Student: The target is a bacterial 8-oxo-dGTP diphosphatase.

Target sequence: MSESSLKCIDVVAGLIWQQQRLLVCQRRPNQPFPLKWEFPGGKVEQGESSVDALKRELREELDIEVQQSSEIFNHTHVYSGVSEVNLRFFQIHEYGGQIKNVVFYQISWVGLKQLTQLDFLEGDLLLIRRLQNSEGIELLS

Starting binder: QSELEELRELLEKFERFLERYERDHPDERDSERFQEARRNVKILREFFEDHPDDVRGVRKEADKFLIFMIEMFDDDFRFFLNV

Predicted starting complex, target first:
């Protein structure tokens, strides 16, 4: 992001399902926002597509190779029509490799009803509210 | 400029914003969002200092904090970044 333009910041996150449970990840005690939970992902880098960022982040964080994904939610903050922050959530349909905890304090498979029991980062709460609705569950199933 | 210098400058902007915000909004001093910002900017500073050779890791955490600041302080913080 250039200070002079304050252009778009895109952030991608992956939703990985197994047996109606989502993979959720806990931040380490010595990181900012310690012990909070998040979905795996990160910022889209300059010259990188959102899908390529998703692939890079999930390789770095979980040692998997995303093969098929689709964007299912987007949340945008817009500042005077000039700068924006886009949170983009992707369902992961297919990946290679085996999920490994590379960077997190812990990772866990959590059912939809139990998501509200975890202390998530603020940015992920909008997605969680969507997933708690029956409409969100029906769209993912 | 090196990416570390850019990150240090960004961290200093976060710290200056919060100092100014506290001064200008004393009624927000005990608010949850302000206290969370103060705690986490200190942790970000410590992370930066403890990992001087991990530019990528520091960048990821600074970006996470930047997004938090934009979401929590919206109009006030956006103006500050442009100054």
């Amino acid at each position: 992001m250039s200070e002079s333009s304050l252009k778009c910041i895109d952030v991608v996150a992956g939703l990985i399902w197994q047996q109606q449970r989502l993979l959720v990840c806990q931040r380490r005690p010595n990181q900012p926002f310690p012990l909070k939970w998040e979905f795996p992902g990160g910022k889209v880098e300059q010259g990188e597509s959102s899908v390529d960022a998703l692939k890079r982040e999930l390789r770095e964080e979980l040692d998997i190779e995303v093969q098929q994904s689709s964007e299912i939610f987007n949340h945008t903050h817009v500042y005077s029509g000039v700068s924006e922050v886009n949170l983009r959530f992707f369902q992961i349909h297919e990946y290679g490799g085996q999920i490994k905890n590379v960077v997190f304090y812990q990772i866990s498979w959590v059912g939809l009803k139990q998501l509200t029991q975890l202390d998530f980062l603020e940015g992920d709460l909008l997605l969680i509210r969507r997933l708690q609705n029956s409409e969100g569950i029906e769209l993912l199933s | 400029q090196s990416e570390l210098e850019e990150l240090r400058e960004l961290l200093e902007k976060f710290e200056r914003f919060l100092e100014r915000y506290e001064r200008d909004h004393p009624d927000e001093r005990d608010s949850e969002r302000f206290q969370e910002a103060r705690r986490n900017v200190k942790i970000l500073r410590e992370f930066f200092e403890d990992h001087p050779d991990d530019v990528r890791g520091v960048r990821k955490e600074a970006d996470k904090f930047l997004i938090f600041m934009i979401e929590m302080f919206d109009d006030d913080f956006r103006f500050f970044l442009n100054v």

Tutor: All structures and binding effects here are computed estimates, untested by experiment.

Student: Is predicted binding worse or better with F47Y/N82Q?

Tutor: Neither; about unchanged. In the binder's second helix, Phe47 lies against target Gln31 and Pro32, and tyrosine keeps the Gln31 contact. Binder Asn82 only grazes the target, so probably little is lost when glutamine lets go.

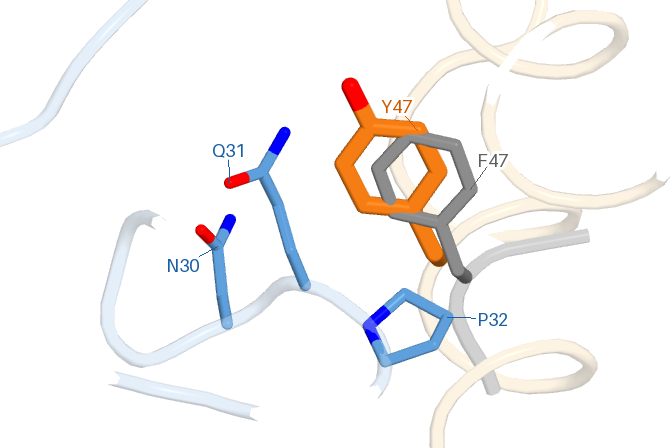
F47Y near target Asn30, Gln31 and Pro32, with the old side chain gray, the new one orange and target residues blue. In every panel, a dashed line is a polar contact in that particular model; the description keeps to bonds found in a majority of the models.

Student: Any binding benefit from K13R/E61H/K64D?

Tutor: None. It's a large predicted liability, with no reliable bound arrangement. Binder Lys13 has no stable contact, but in the third helix Glu61 pairs with target Arg27 and Lys64 with target Glu38. The mutations forfeit both salt bridges, and aspartate may repel Glu38.

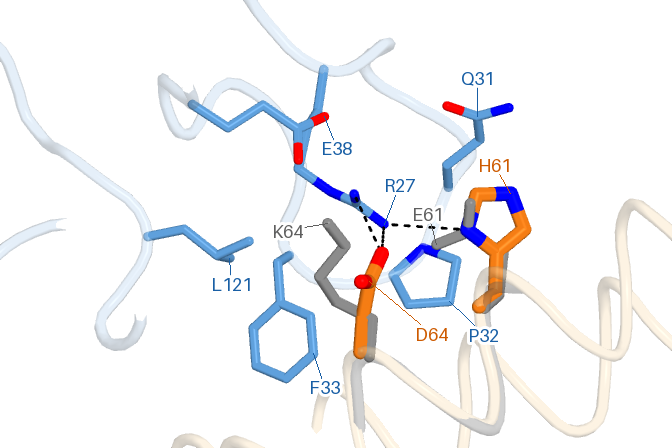
E61H and K64D near target Arg27, Gln31, Phe33 and Glu38.

Student: What is your verdict on I43R/E61K/F68M: a help, a hindrance, or neither?

Tutor: A major hindrance, as modeled; the docking becomes uncertain. Binder Ile43 and Phe68 cover the target loop from Gln31 to Pro34. Arginine brings charge to that largely nonpolar patch, methionine removes a ring, and Lys61 would face positive target Arg27. Any could contribute.

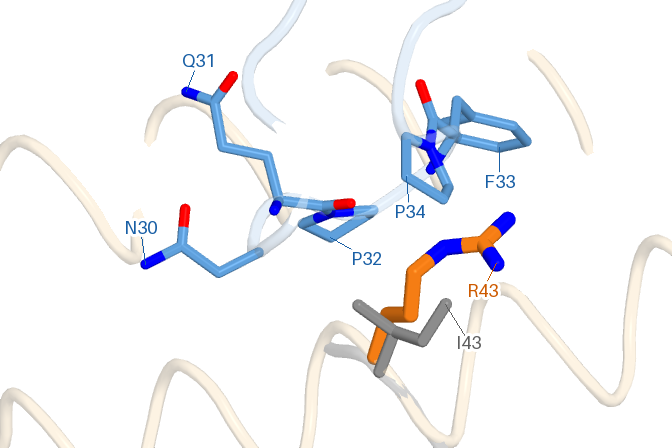
I43R laid onto the baseline pose, near target Gln31, Pro32 and Pro34.

Student: Is E61L/I70K/D74I tolerated without loss of affinity?

Tutor: No, predicted affinity falls sharply, and no convincing complex emerges. Leucine cannot reproduce binder Glu61's polar bonds. Binder Ile70 rests on target Tyr79 and Val85, a greasy surface that probably suits lysine poorly, while binder Asp74 gives up its own fit against Tyr79.

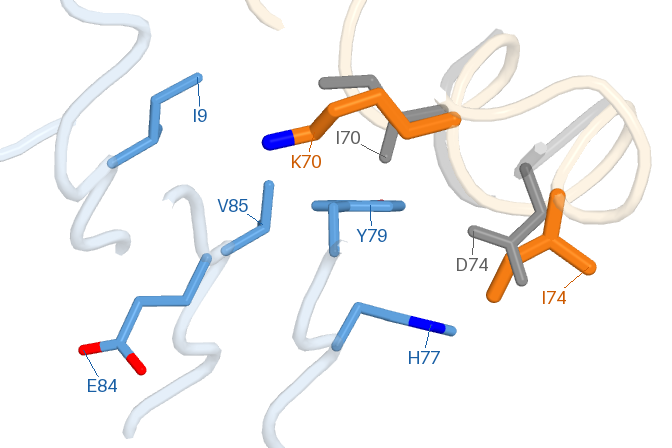
I70K and D74I laid onto the baseline pose, near target Tyr79 and Val85.

Student: Is binding worse or better with N40M/L44M/F68Y?

Tutor: Far worse in the prediction, with no dependable placement. Binder Asn40 hydrogen-bonds to target Phe33's backbone, which methionine's side chain cannot do. Binder Leu44 and Phe68 nestle against target Pro32 and Phe33, so even conservative swaps might disturb the fit.

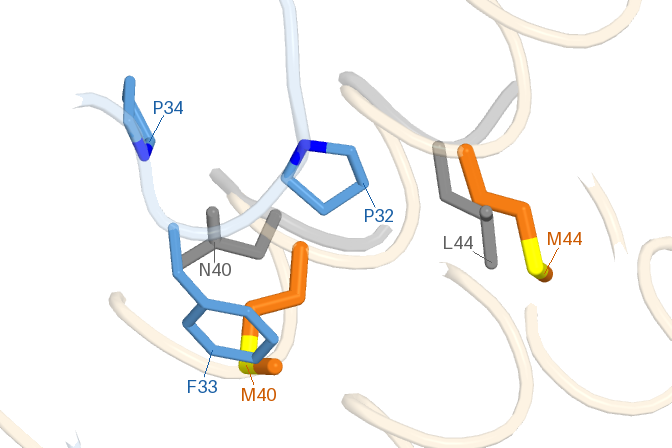
N40M and L44M laid onto the baseline pose, near target Pro32, Phe33 and Pro34.

Student: Any benefit from I43A/L66F/M72S?

Tutor: None; it's a severe computed liability, leaving the binder's position unresolved. Alanine is probably too short to replace binder Ile43 against target Gln31, Pro32 and Pro34. But binder Leu66 and Met72, which touch target Met1 and Glu122, also change, so blame is unclear.

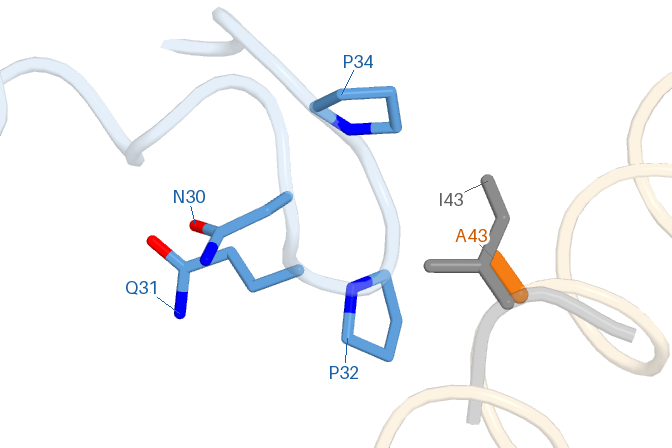
I43A near target Gln31, Pro32 and Pro34.

Student: Does L44M/R56Y/R78N help, hinder, or neither?

Tutor: It hinders greatly in the model, again without a trustworthy complex. Tyrosine gives up binder Arg56's salt bridges to target Glu45 and Glu60. Binder Leu44 on target Pro32 and binder Arg78 on target Tyr79 are replaced too. L44M has now appeared in two setbacks, though never alone.

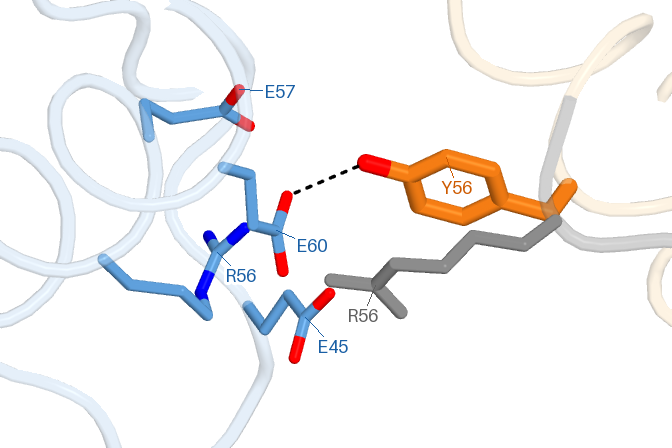
R56Y near target Glu45, Arg56 and Glu60.

Student: Is F47Y/L66E tolerated without loss of affinity?

Tutor: Yes, and predicted affinity even improves, so both mutations enter the baseline. Binder Tyr47 keeps target Gln31, while Glu66 drops leucine's contact with target Met1. Since F47Y/N82Q was neutral, L66E may be responsible, perhaps because glutamate suits an exposed position. No new contact explains the gain.

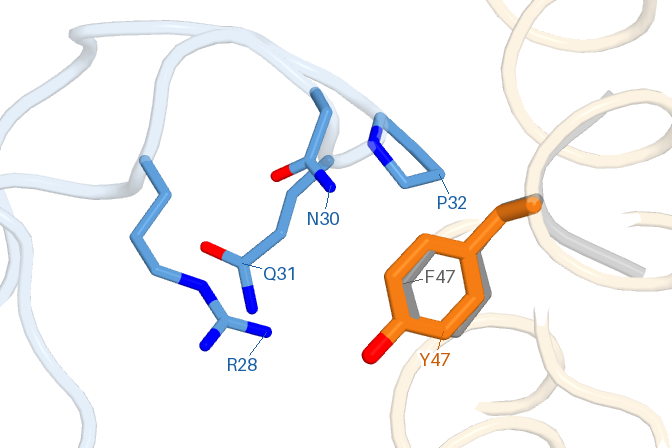
F47Y near target Asn30, Gln31 and Pro32.

Student: Is binding worse or better with N40K/E71Q?

Tutor: Much worse, the model suggests, with no credible docking. Binder Glu71 only skims the target, so suspicion falls on Asn40. Its short amide bonds to target Phe33's backbone, a geometry that lysine, like methionine, may not match.

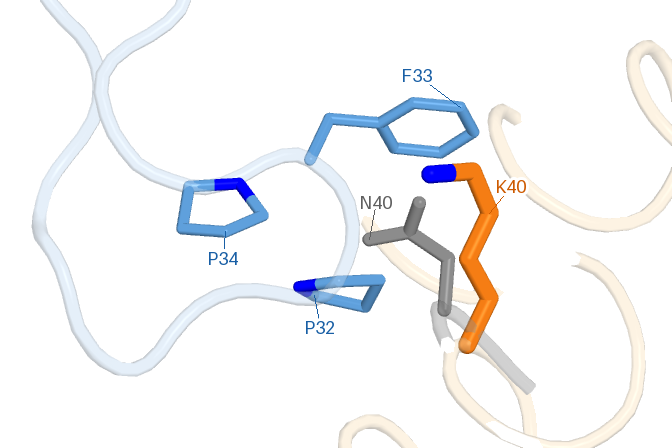
N40K near target Pro32, Phe33 and Pro34.

Student: Any benefit from Y47R/R56H/E66K?

Tutor: None. It's a heavy predicted liability, and the binding mode is uncertain. The binder loses Tyr47's ring against target Gln31 and Arg56's full charge beside target Glu45 and Glu60, while position 66 reverses charge. These effects can't be separated here.

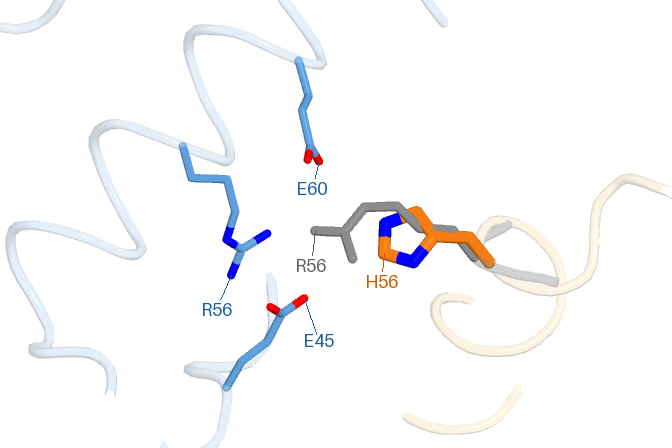
R56H laid onto the baseline pose, near target Glu45, Arg56 and Glu60.

Student: Your verdict on R56H/R78H?

Tutor: Neither help nor hindrance, as computed. Binder His56 trades two-sided charge pairing for a hydrogen bond to target Glu60, but no longer sets a full positive charge beside the target's own Arg56. Binder His78 meets target Val82, and binder Lys60 gains a salt bridge to target Glu61. So Arg56 seems replaceable, pointing toward Y47R or E66K in the previous step.

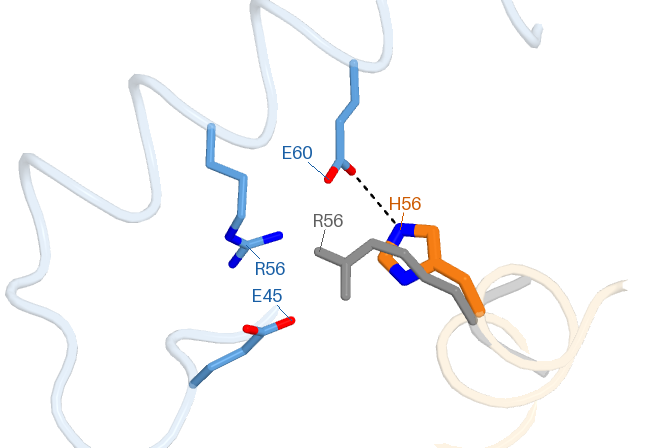
R56H near target Glu45, Arg56 and Glu60.

Student: Is E61Q/M72S/D74G tolerated?

Tutor: Yes, and modeled affinity improves; all three join the baseline. Binder Gln61 turns the salt bridge with target Arg27 into a hydrogen bond and still lies against target Gln31 and Pro32. Glutamate's shape and polarity may matter more than its charge. Binder Ser72 releases target Glu122, which now pairs with binder Arg33, and Gly74 only brushes target Tyr79. Binder Tyr47 also reaches target Asn30. No single mutation can claim the gain.

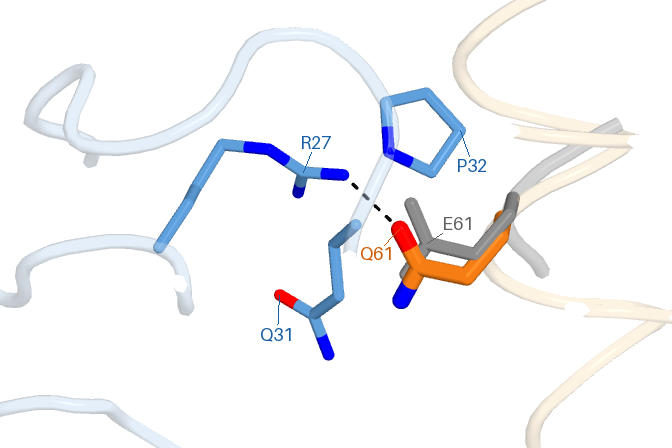
E61Q near target Arg27, Gln31 and Pro32.

Student: Is binding worse or better with F68I/R78K?

Tutor: Neither; the prediction hardly moves. Binder Ile68 still contacts target Phe33, so a ring seems optional. Lysine loses the hydrogen bond binder Arg78 now makes to target Lys7's backbone, and the Arg33 salt bridge goes too. Binder Ile67 reaching target Val11 may compensate.

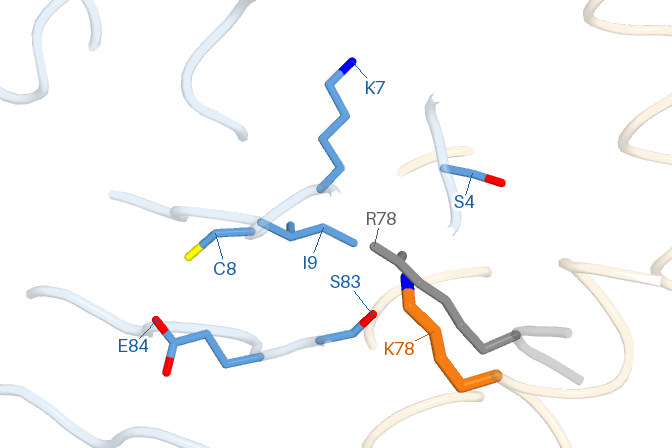
R78K near target Lys7, Cys8 and Ile9.

Student: Any benefit from I70V/E71R?

Tutor: No predicted benefit, no harm. Binder Val70 keeps target Val85 but loses Tyr79, while binder Arg71 settles against target His77, which glutamate only grazed. These may offset each other.

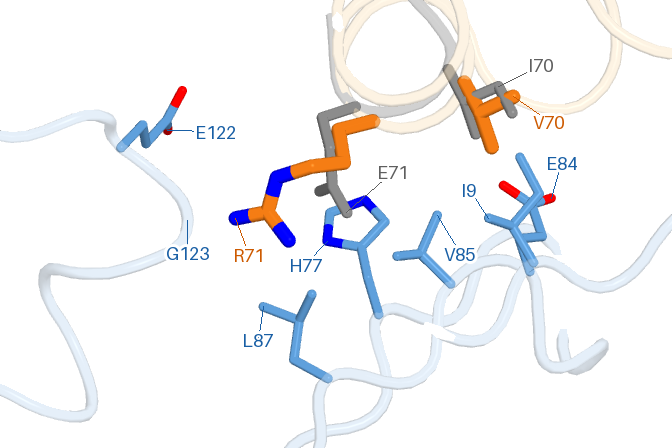
I70V and E71R near target His77, Val85 and Leu87.

Student: How would you judge E66F/F68E/G74A?

Tutor: A major predicted hindrance, and the binder shifts. Its Phe66 now meets target Ile9, Ala74 still skims target Tyr79, and Glu68 hydrogen-bonds to the backbone of target Glu122 and Gly123. Yet Glu68 puts charge against target Phe33 and Leu121, near acidic Glu122, which may cost more than those bonds repay. Binder Arg33's salt bridge and Tyr47's contact with target Asn30 also disappear.

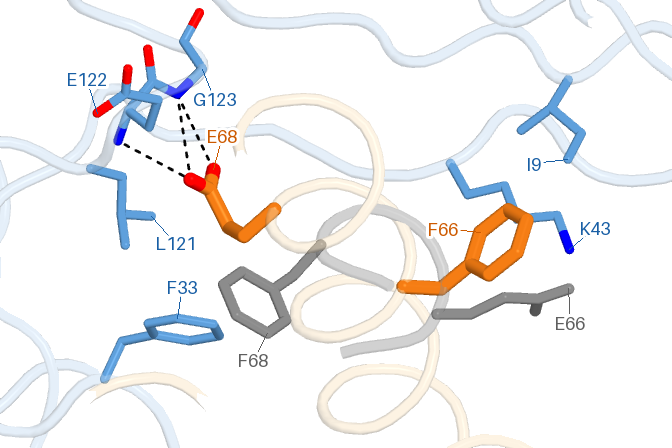
F68E and E66F near target Ile9, Phe33, Leu121 and Glu122.

Student: Is D27E/E71R tolerated without loss of affinity?

Tutor: Yes, with computed affinity about unchanged. Binder loop position 27 has no lasting target contact either way, and Arg71 merely brushes target Val85, Leu87 and Gly123. Both positions appear peripheral.

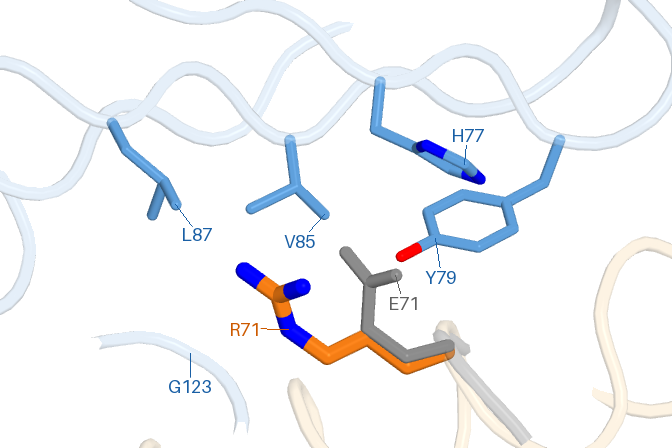
E71R near target Val85, Leu87 and Gly123.

Student: Which design comes out best?

Tutor: The baseline carrying F47Y/E61Q/L66E/M72S/D74G, with a confidently modeled interface and better predicted binding than the start.

Final binder: QSELEELRELLEKFERFLERYERDHPDERDSERFQEARRNVKILREYFEDHPDDVRGVRKQADKFEIFMIESFGDDFRFFLNV

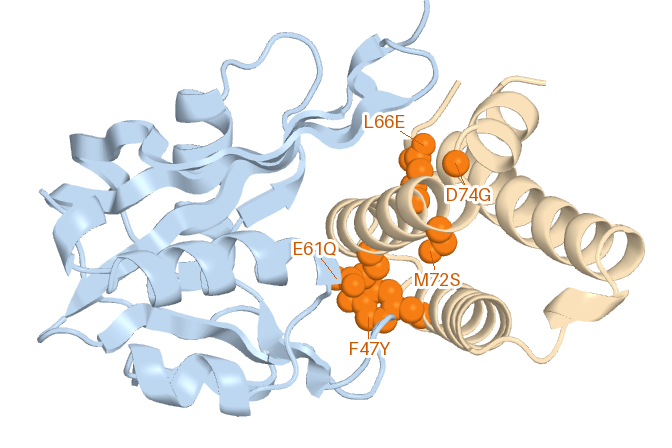
The final complex, with the target pale blue, the binder pale orange and side chains that differ from the start as orange spheres.

Student: What does this target want from a binder?

Tutor: The predictions favor a snug hold on its Gln31 to Pro34 loop: Asn40 for the backbone hydrogen bond, aliphatic Ile43 and Leu44, aromatic residues at 47 and 65, and phenylalanine or isoleucine at 68. Binder Ile67 and a branched hydrophobe at 70 cover target Ile9 and Val85.

Around that core, they favor glutamine or glutamate at binder position 61 for target Arg27, Lys64 for target Glu38, Asp63 for target Lys43, and Lys60 with arginine or histidine at 56 for the target's acidic helix. Glutamate suits 66, while 71 and 78 look permissive.

Although the evidence comes from combined mutations, the predictions argue against replacing Asn40, shrinking Ile43, reversing charge at 61 or 64, or putting charge at 43, 68 or 70.